Client: The target is the Water stress and hypersensitive response domain-containing protein from unclassified Desulfobacteraceae.

Target sequence: MLRLRLWAILGMVMLSGCAGFGKSFETPRISLVNVEIREAKLFETIFNVELRIINTNETPIILKGLECRLEINGKDLALGVLDSKTEIPAFGSVKVPITLYSSVVDMVRSALHSSTKDSFSYKVTGKLRLESEAWIPPVIPFSSDGELGKDRVKKQGW

Starting minibinder: NPEKEKYMKALKEKGKGLPSPAVEFVKLIIEYDAGDEDEEEIIRRMRELLKKNPDLEENLGFIFLYLLQ

The predicted pose of the binder on its target:
């Protein structure tokens, strides 16, 4: 009887101790907002991409860097890296511009692979690098997919 | 490359209304991607086509958007 009570008390203390760390980090959500063709050359094409990052945590998040790969119609289109700081407000969102690099080959392959009538399928994957705190992971992988209206894909100067 | 025929068929459908030089250029890109032929020769043909059609390179972004629909 005494040994069983000691074991139950120790179990309760351990559970109570774990409950004291009740802050949980919610992974930010990323979505593709806009894709703009900035420059297109035979072997180098530059896309200006806008990502929305949504922070549902009660504390601000500091983004230190971002790597992003973009797929269109199931084909790799472009990739790039951002190395700059941005604050994402508590319970807020930001739009983050990022430059992605591609080629005319990747552009044609992605455009011809499959089609939708008024939209195209996309997938963005990569990693967020965050300013680390006790409750915030320093590196978070992300993957987001959906459909983007063709009015969201523009050529600069067109 | 088994996808070469698929992309040529897709170009035939989606490329209707593009100027002939733009269609020829996209065909060269499909051939280059397929890897079945001499890459150096295909690149030379692409450069020649761009030289003969100076507006083509300026419109590569438009061609992409057109093929997306």

Consultant: Every structure here is modelled, and every effect on binding is a prediction, not a measurement.

Client: Would a binder with A10W, N59W and Q69E bind more weakly than the starting design, or more strongly?

Consultant: Far more weakly, by prediction, so the start remains the parent, the design each step builds on. Binder W10 rests against target L112 as alanine does, position 59 has no steady partner, and position 69 only grazes target K150. These contacts don't explain so large a drop.

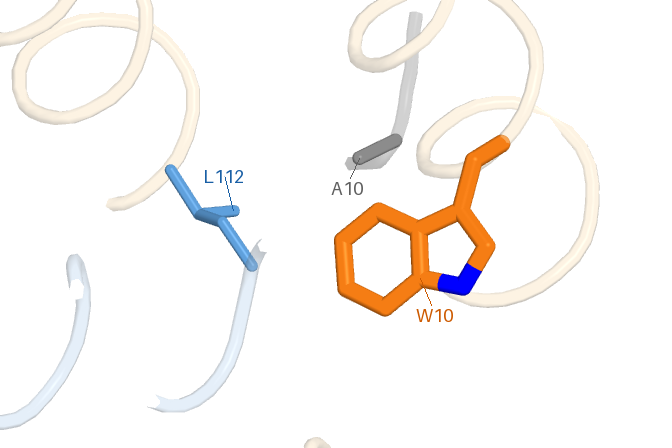
A10W beside target L112, with the old side chain gray, the new one orange and the target blue. Each close-up shows one of several predicted models, with close polar atoms joined by dashes; the text follows the consensus of the predictions, so the two can differ.

Client: Are K6Q, L67Q and L68Q deleterious to binding?

Consultant: Yes, predicted to be severely so, with no reliable bound arrangement. In the parent, L67 covers target L112, and L68 meets target A111 and F120. Polar glutamines probably suit this greasy surface poorly.

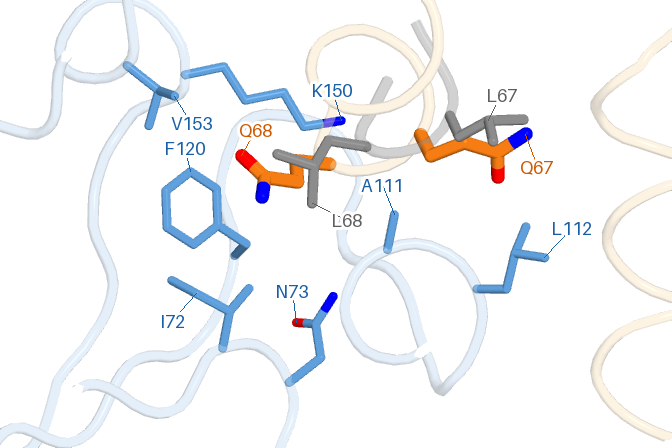
L67Q and L68Q overlaid on the parent's pose, near target A111, L112 and F120.

Client: Is E57K with F64I an upgrade or a downgrade?

Consultant: A predicted downgrade. Binder F64 contacts target I37, M107 and A111, whereas isoleucine reaches V104 and M107, perhaps filling the space less well. Binder K57 also loses a faint contact with target K41, whose charge it now shares.

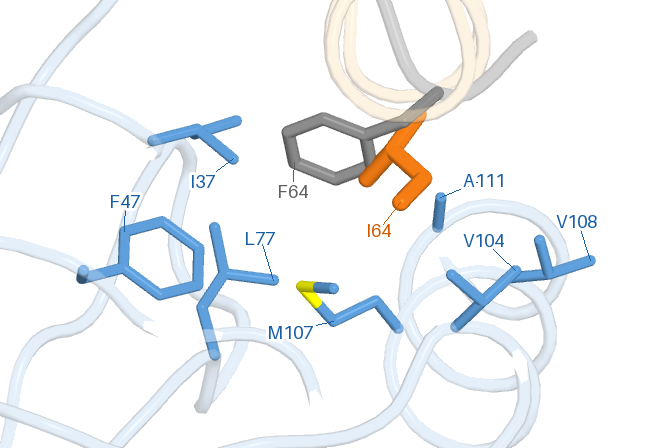
F64I among target I37, V104, M107 and A111.

Client: Do L11Y, D33T and E58L make the binder stickier?

Consultant: No, it is expected to be much less sticky, and its placement becomes uncertain. Threonine cannot keep binder D33's salt bridge to target R109, and tyrosine may crowd the spot where binder L11 meets target L112.

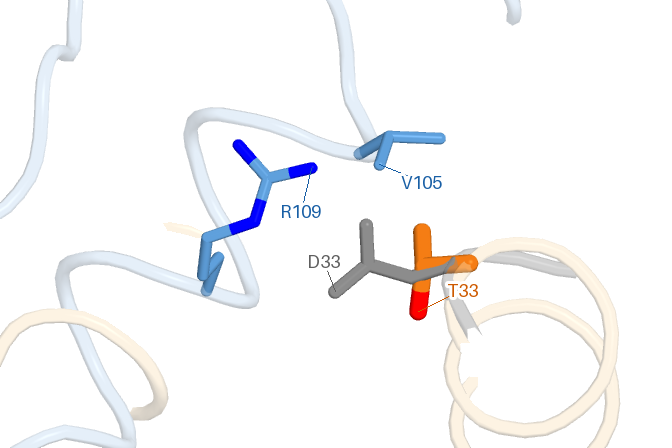
D33T overlaid on the parent's pose, beside target V105 and R109.

Client: We're deciding what to keep, so should the E3L, K6N variant bind worse than the parent?

Consultant: No, it is predicted to bind about the same, and the parent stays. The binder's first helix gives up a salt bridge to target K75 and a glancing contact with target H113, so neither seems essential.

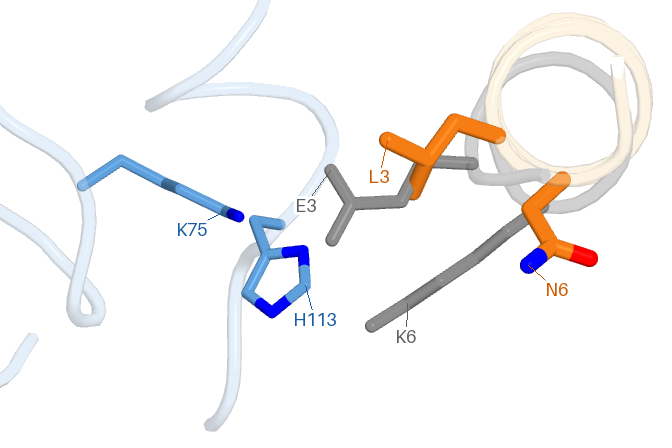
E3L and K6N near target K75 and H113.

Client: Would E57R with L67E bind more weakly or more strongly?

Consultant: Far more weakly, the prediction says, with no dependable pose. Glutamate puts a charge where binder L67 meets hydrophobic target L112, and arginine may repel target K41. Either could contribute.

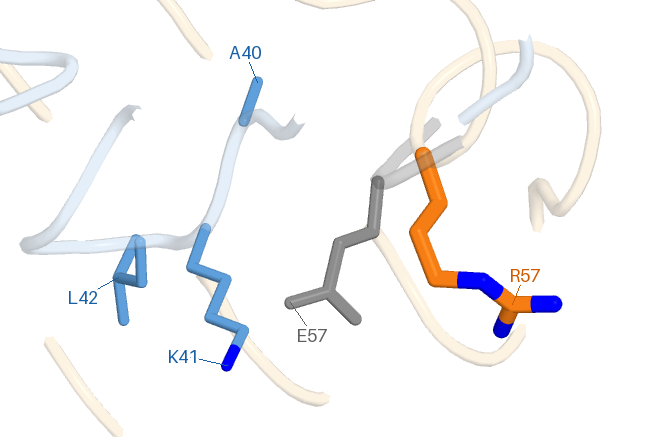
E57R near target A40, K41 and L42.

Client: Is Y7W with L65D deleterious?

Consultant: Yes, heavily so in the computed result, and the binder finds no convincing position. Its L65 normally nestles against target I37 and V153 through K155, where burying aspartate is probably costly. Tryptophan also lacks the hydroxyl of binder Y7, a residue that hydrogen-bonds to target H113.

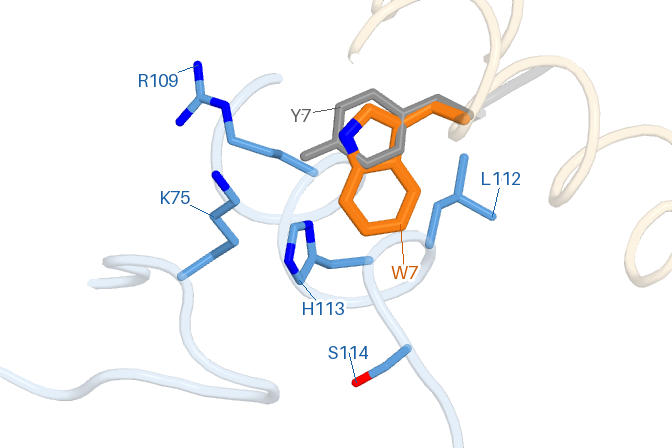
Y7W overlaid on the parent's pose, near target R109, L112 and H113.

Client: Are Y7Q, A10K and E57D together an upgrade or a downgrade?

Consultant: A predicted upgrade, and this becomes the parent. Binder D57 forms a salt bridge with target K41, which the longer glutamate only brushes. Binder K10 keeps the contact with target L112, while Q7 loses target R109 and the hydrogen bond to H113. The bridge may help, but this step doesn't isolate it.

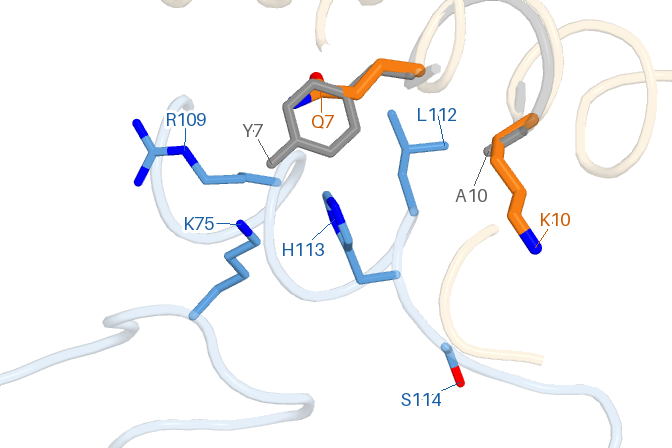
Y7Q and A10K beside target R109, L112 and H113.

Client: Do E58D and L68V make it stickier?

Consultant: No, far less sticky by prediction, with no trustworthy pose. In the parent, E58 pairs with target K41, while L68 contacts target A111 and V153 and makes backbone hydrogen bonds to S114 and K150. Both replacements are shorter and may not reach their partners.

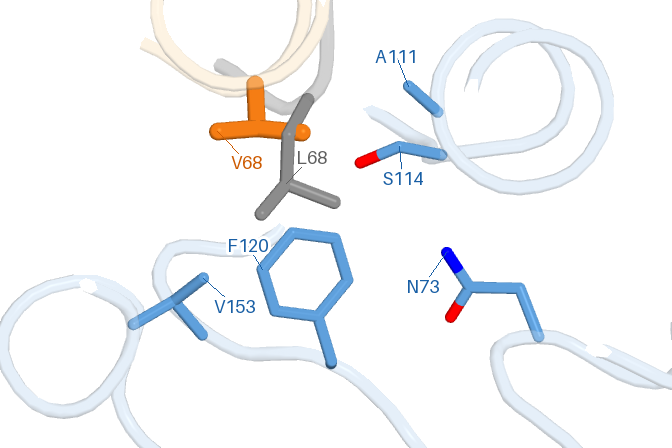
L68V near target A111, S114 and V153.

Client: Should the Q7Y, F62D variant bind worse than the parent?

Consultant: No, similar binding is expected, so it isn't carried forward. Binder Y7 regains target R109, and position 62 trades packing against target W158 for a salt bridge to K155. Binder D57's bridge disappears, so gains and losses may cancel.

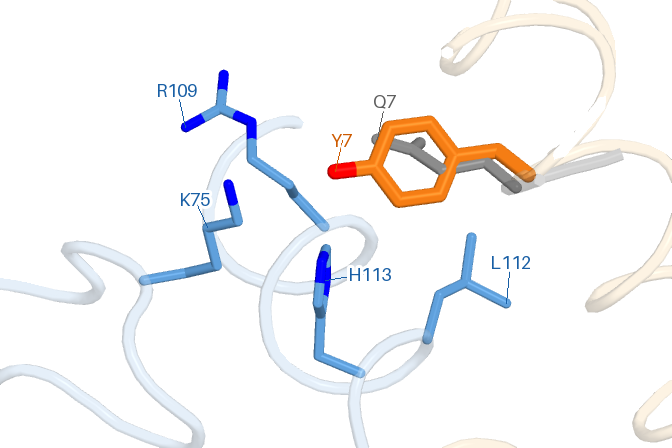
Q7Y beside target R109, L112 and H113.

Client: Would E3S, I29V and E58D make binding weaker or stronger?

Consultant: Probably neither; the prediction is roughly equal, and the parent stays. Binder S3 drops a hydrogen bond to target H113, but V29 still meets target V104, V105 and V108, and binder D58 still pairs with target K41. Since E58D is tolerated here, L68V is the likelier cause of the earlier drop.

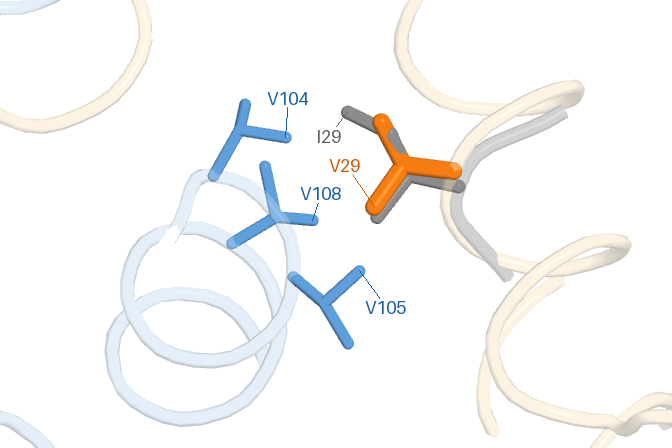
I29V against target V104, V105 and V108.

Client: Is D57E with F62D deleterious?

Consultant: No, it is computed to be neutral, and isn't kept. Binder E57 touches target K41 without a salt bridge, while binder D62 again bridges to target K155. One charge pair may stand in for the other.

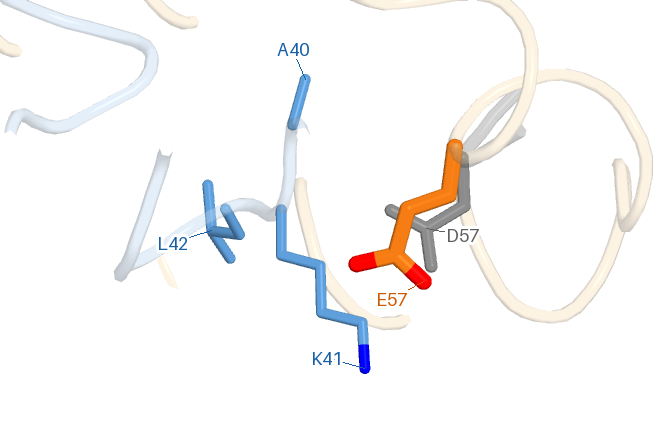
D57E near target A40, K41 and L42.

Client: Is F62K with F64W an upgrade or a downgrade?

Consultant: A downgrade, as modelled. Binder W64 reaches further, adding target F47, L77 and V153 and hydrogen bonds to S110 and the M107 backbone. Binder K62, however, leaves target W158 and lies against positive K155. Repulsion or tryptophan's bulk may outweigh the extra contacts.

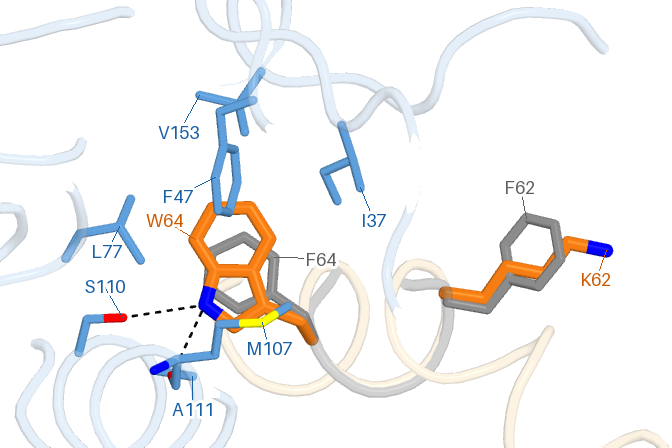
F64W and F62K, with target I37, F47, M107 and S110.

Client: Do K6N and L50Y make it stickier?

Consultant: No, it is predicted to be less sticky. Binder Y50 still touches target L42, but binder Y32 and D33 lose their packing against target V105. K6N appears in an earlier neutral step, so suspicion falls on the bulkier tyrosine.

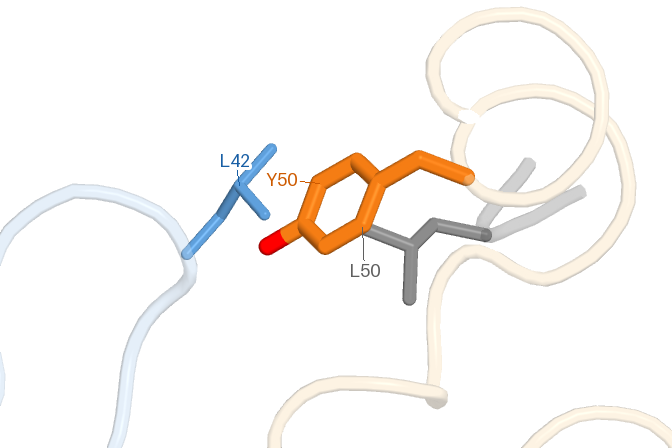
L50Y beside target L42.

Client: Should a variant with D57E, F62P and F64Y bind worse than the parent?

Consultant: Yes, far worse, by prediction. Binder Y64 keeps phenylalanine's partners and hydrogen-bonds to target S110, while binder E57 loses the bridge to target K41. Proline may distort the binder's fourth helix, or the hydroxyl may be costly to bury.

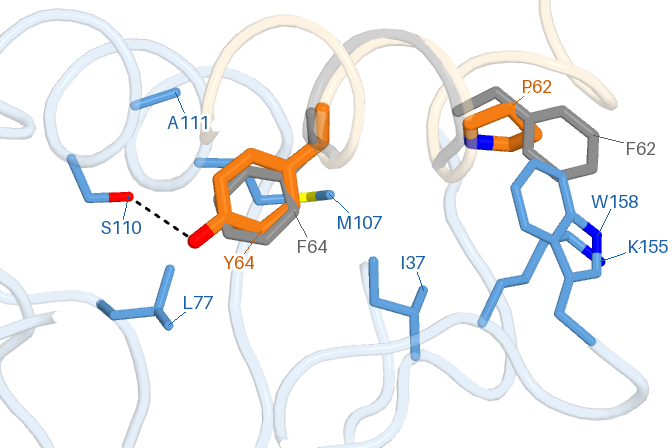
F64Y and F62P among target I37, S110, K155 and W158.

Client: Would F62Y with L65Q bind more weakly or more strongly?

Consultant: Much more weakly, as computed. Binder Q65 retains target I37 but loses V153 and K155, and binder Y62 leaves target W158. The whole binder shifts, and its third helix sheds contacts with target L42 and F43. As with L65D, a polar side chain seems ill suited here.

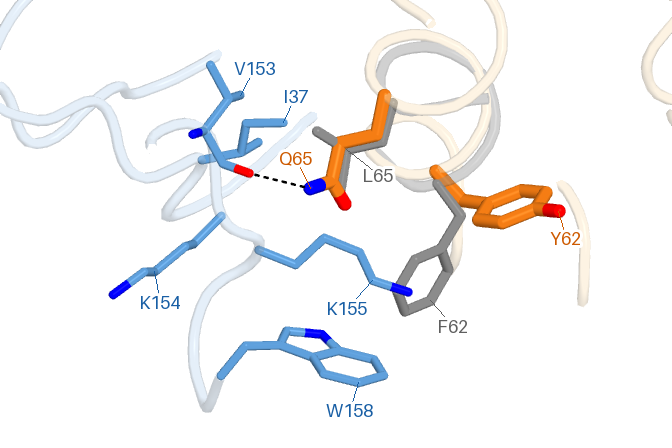
L65Q and F62Y near target I37, V153, K155 and W158.

Client: Is K6F with Q7Y deleterious?

Consultant: No, it is predicted to be advantageous, and becomes the parent. Binder F6 lies against target H113, which lysine only skims. Binder Y7 hydrogen-bonds to that histidine and contacts target R109 and L112. Q7Y brings no gain alongside F62D, so F6, or the two rings together, may be responsible. The gain comes despite losing binder D57's salt bridge.

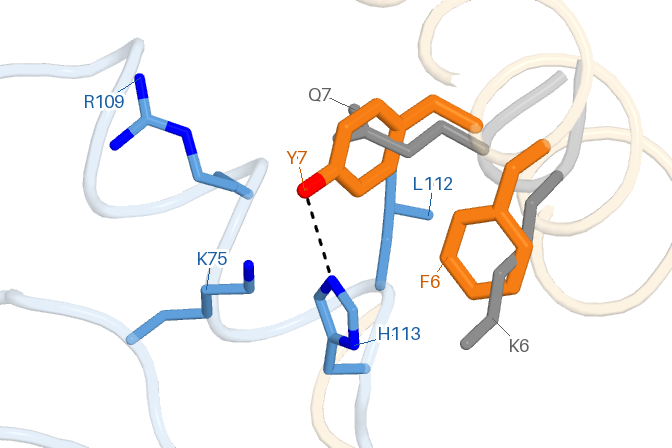
K6F and Q7Y beside target R109, L112 and H113.

Client: Are Y7F, L65F and L67M an upgrade or a downgrade?

Consultant: A steep predicted downgrade, leaving no credible pose. Binder F7 has no hydroxyl to offer target H113, binder F65 may crowd target I37 and V153, and binder M67 puts a more flexible chain at target L112. Hydrophobicity alone apparently isn't enough.

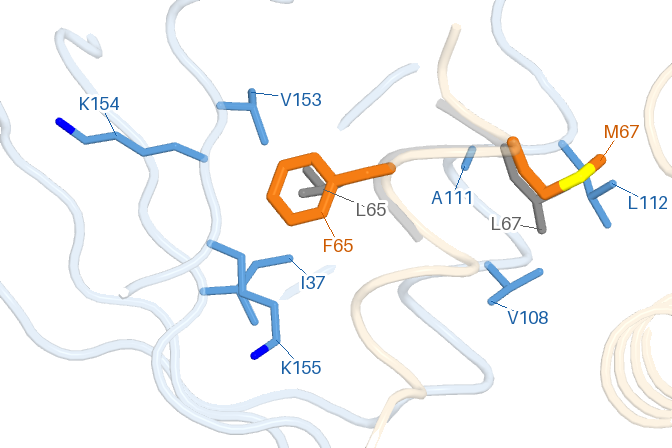
L65F and L67M near target I37, L112 and V153.

Client: Do K10L and L60I make it stickier?

Consultant: Yes, it is expected to be stickier, and both changes are kept. Binder L10 still meets target L112, binder I60 still meets target A40 and K41, and binder F62 gains target K155. Leucine plausibly suits the target's leucine better than lysine does, though the contacts don't settle which change helps.

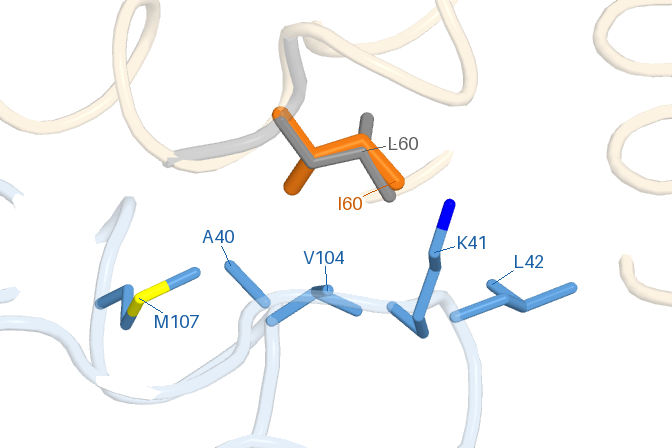
L60I beside target A40, K41 and L42.

Client: Which design comes out best overall?

Consultant: That one, with a confidently modelled interface and far better predicted binding than the start. Its net changes are K6F, A10L, E57D and L60I.

Final sequence: NPEKEFYMKLLKEKGKGLPSPAVEFVKLIIEYDAGDEDEEEIIRRMRELLKKNPDLDENIGFIFLYLLQ

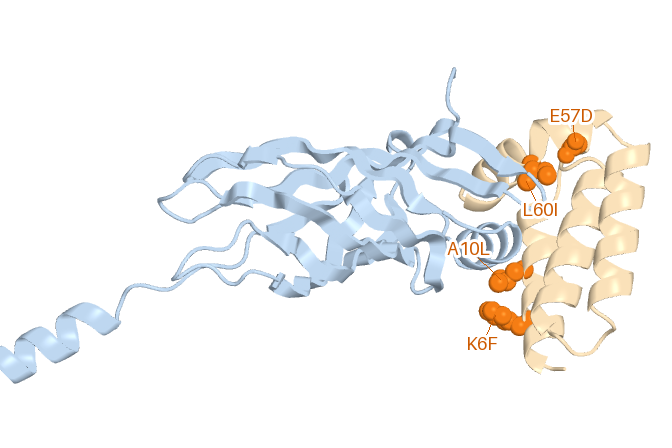
The final complex, with the target pale blue, the binder pale orange and side chains that differ from the start as orange spheres.

Client: What does this target want from a binder?

Consultant: The predictions favor closely fitted hydrophobic side chains on the binder's fourth helix: F64 against target I37, F47, M107 and A111, and leucines at 65, 67 and 68 across target I37, A111, L112 and V153. On the first helix, they favor phenylalanine at 6, tyrosine at 7 and leucine at 10, around target L112 and H113. Medium aliphatic side chains suit binder positions 29, 50 and 60, while acids at 33 and 58 pair with target R109 and K41. Binder position 3 is forgiving, and 62 accepts aspartate.

They disfavor polar replacements for the fourth helix's three leucines, positive charge at binder 57 or 62, and resizing at 50, 64, 65 or 68, even when that adds contacts. Because every step combines changes, each single-position preference remains an inference.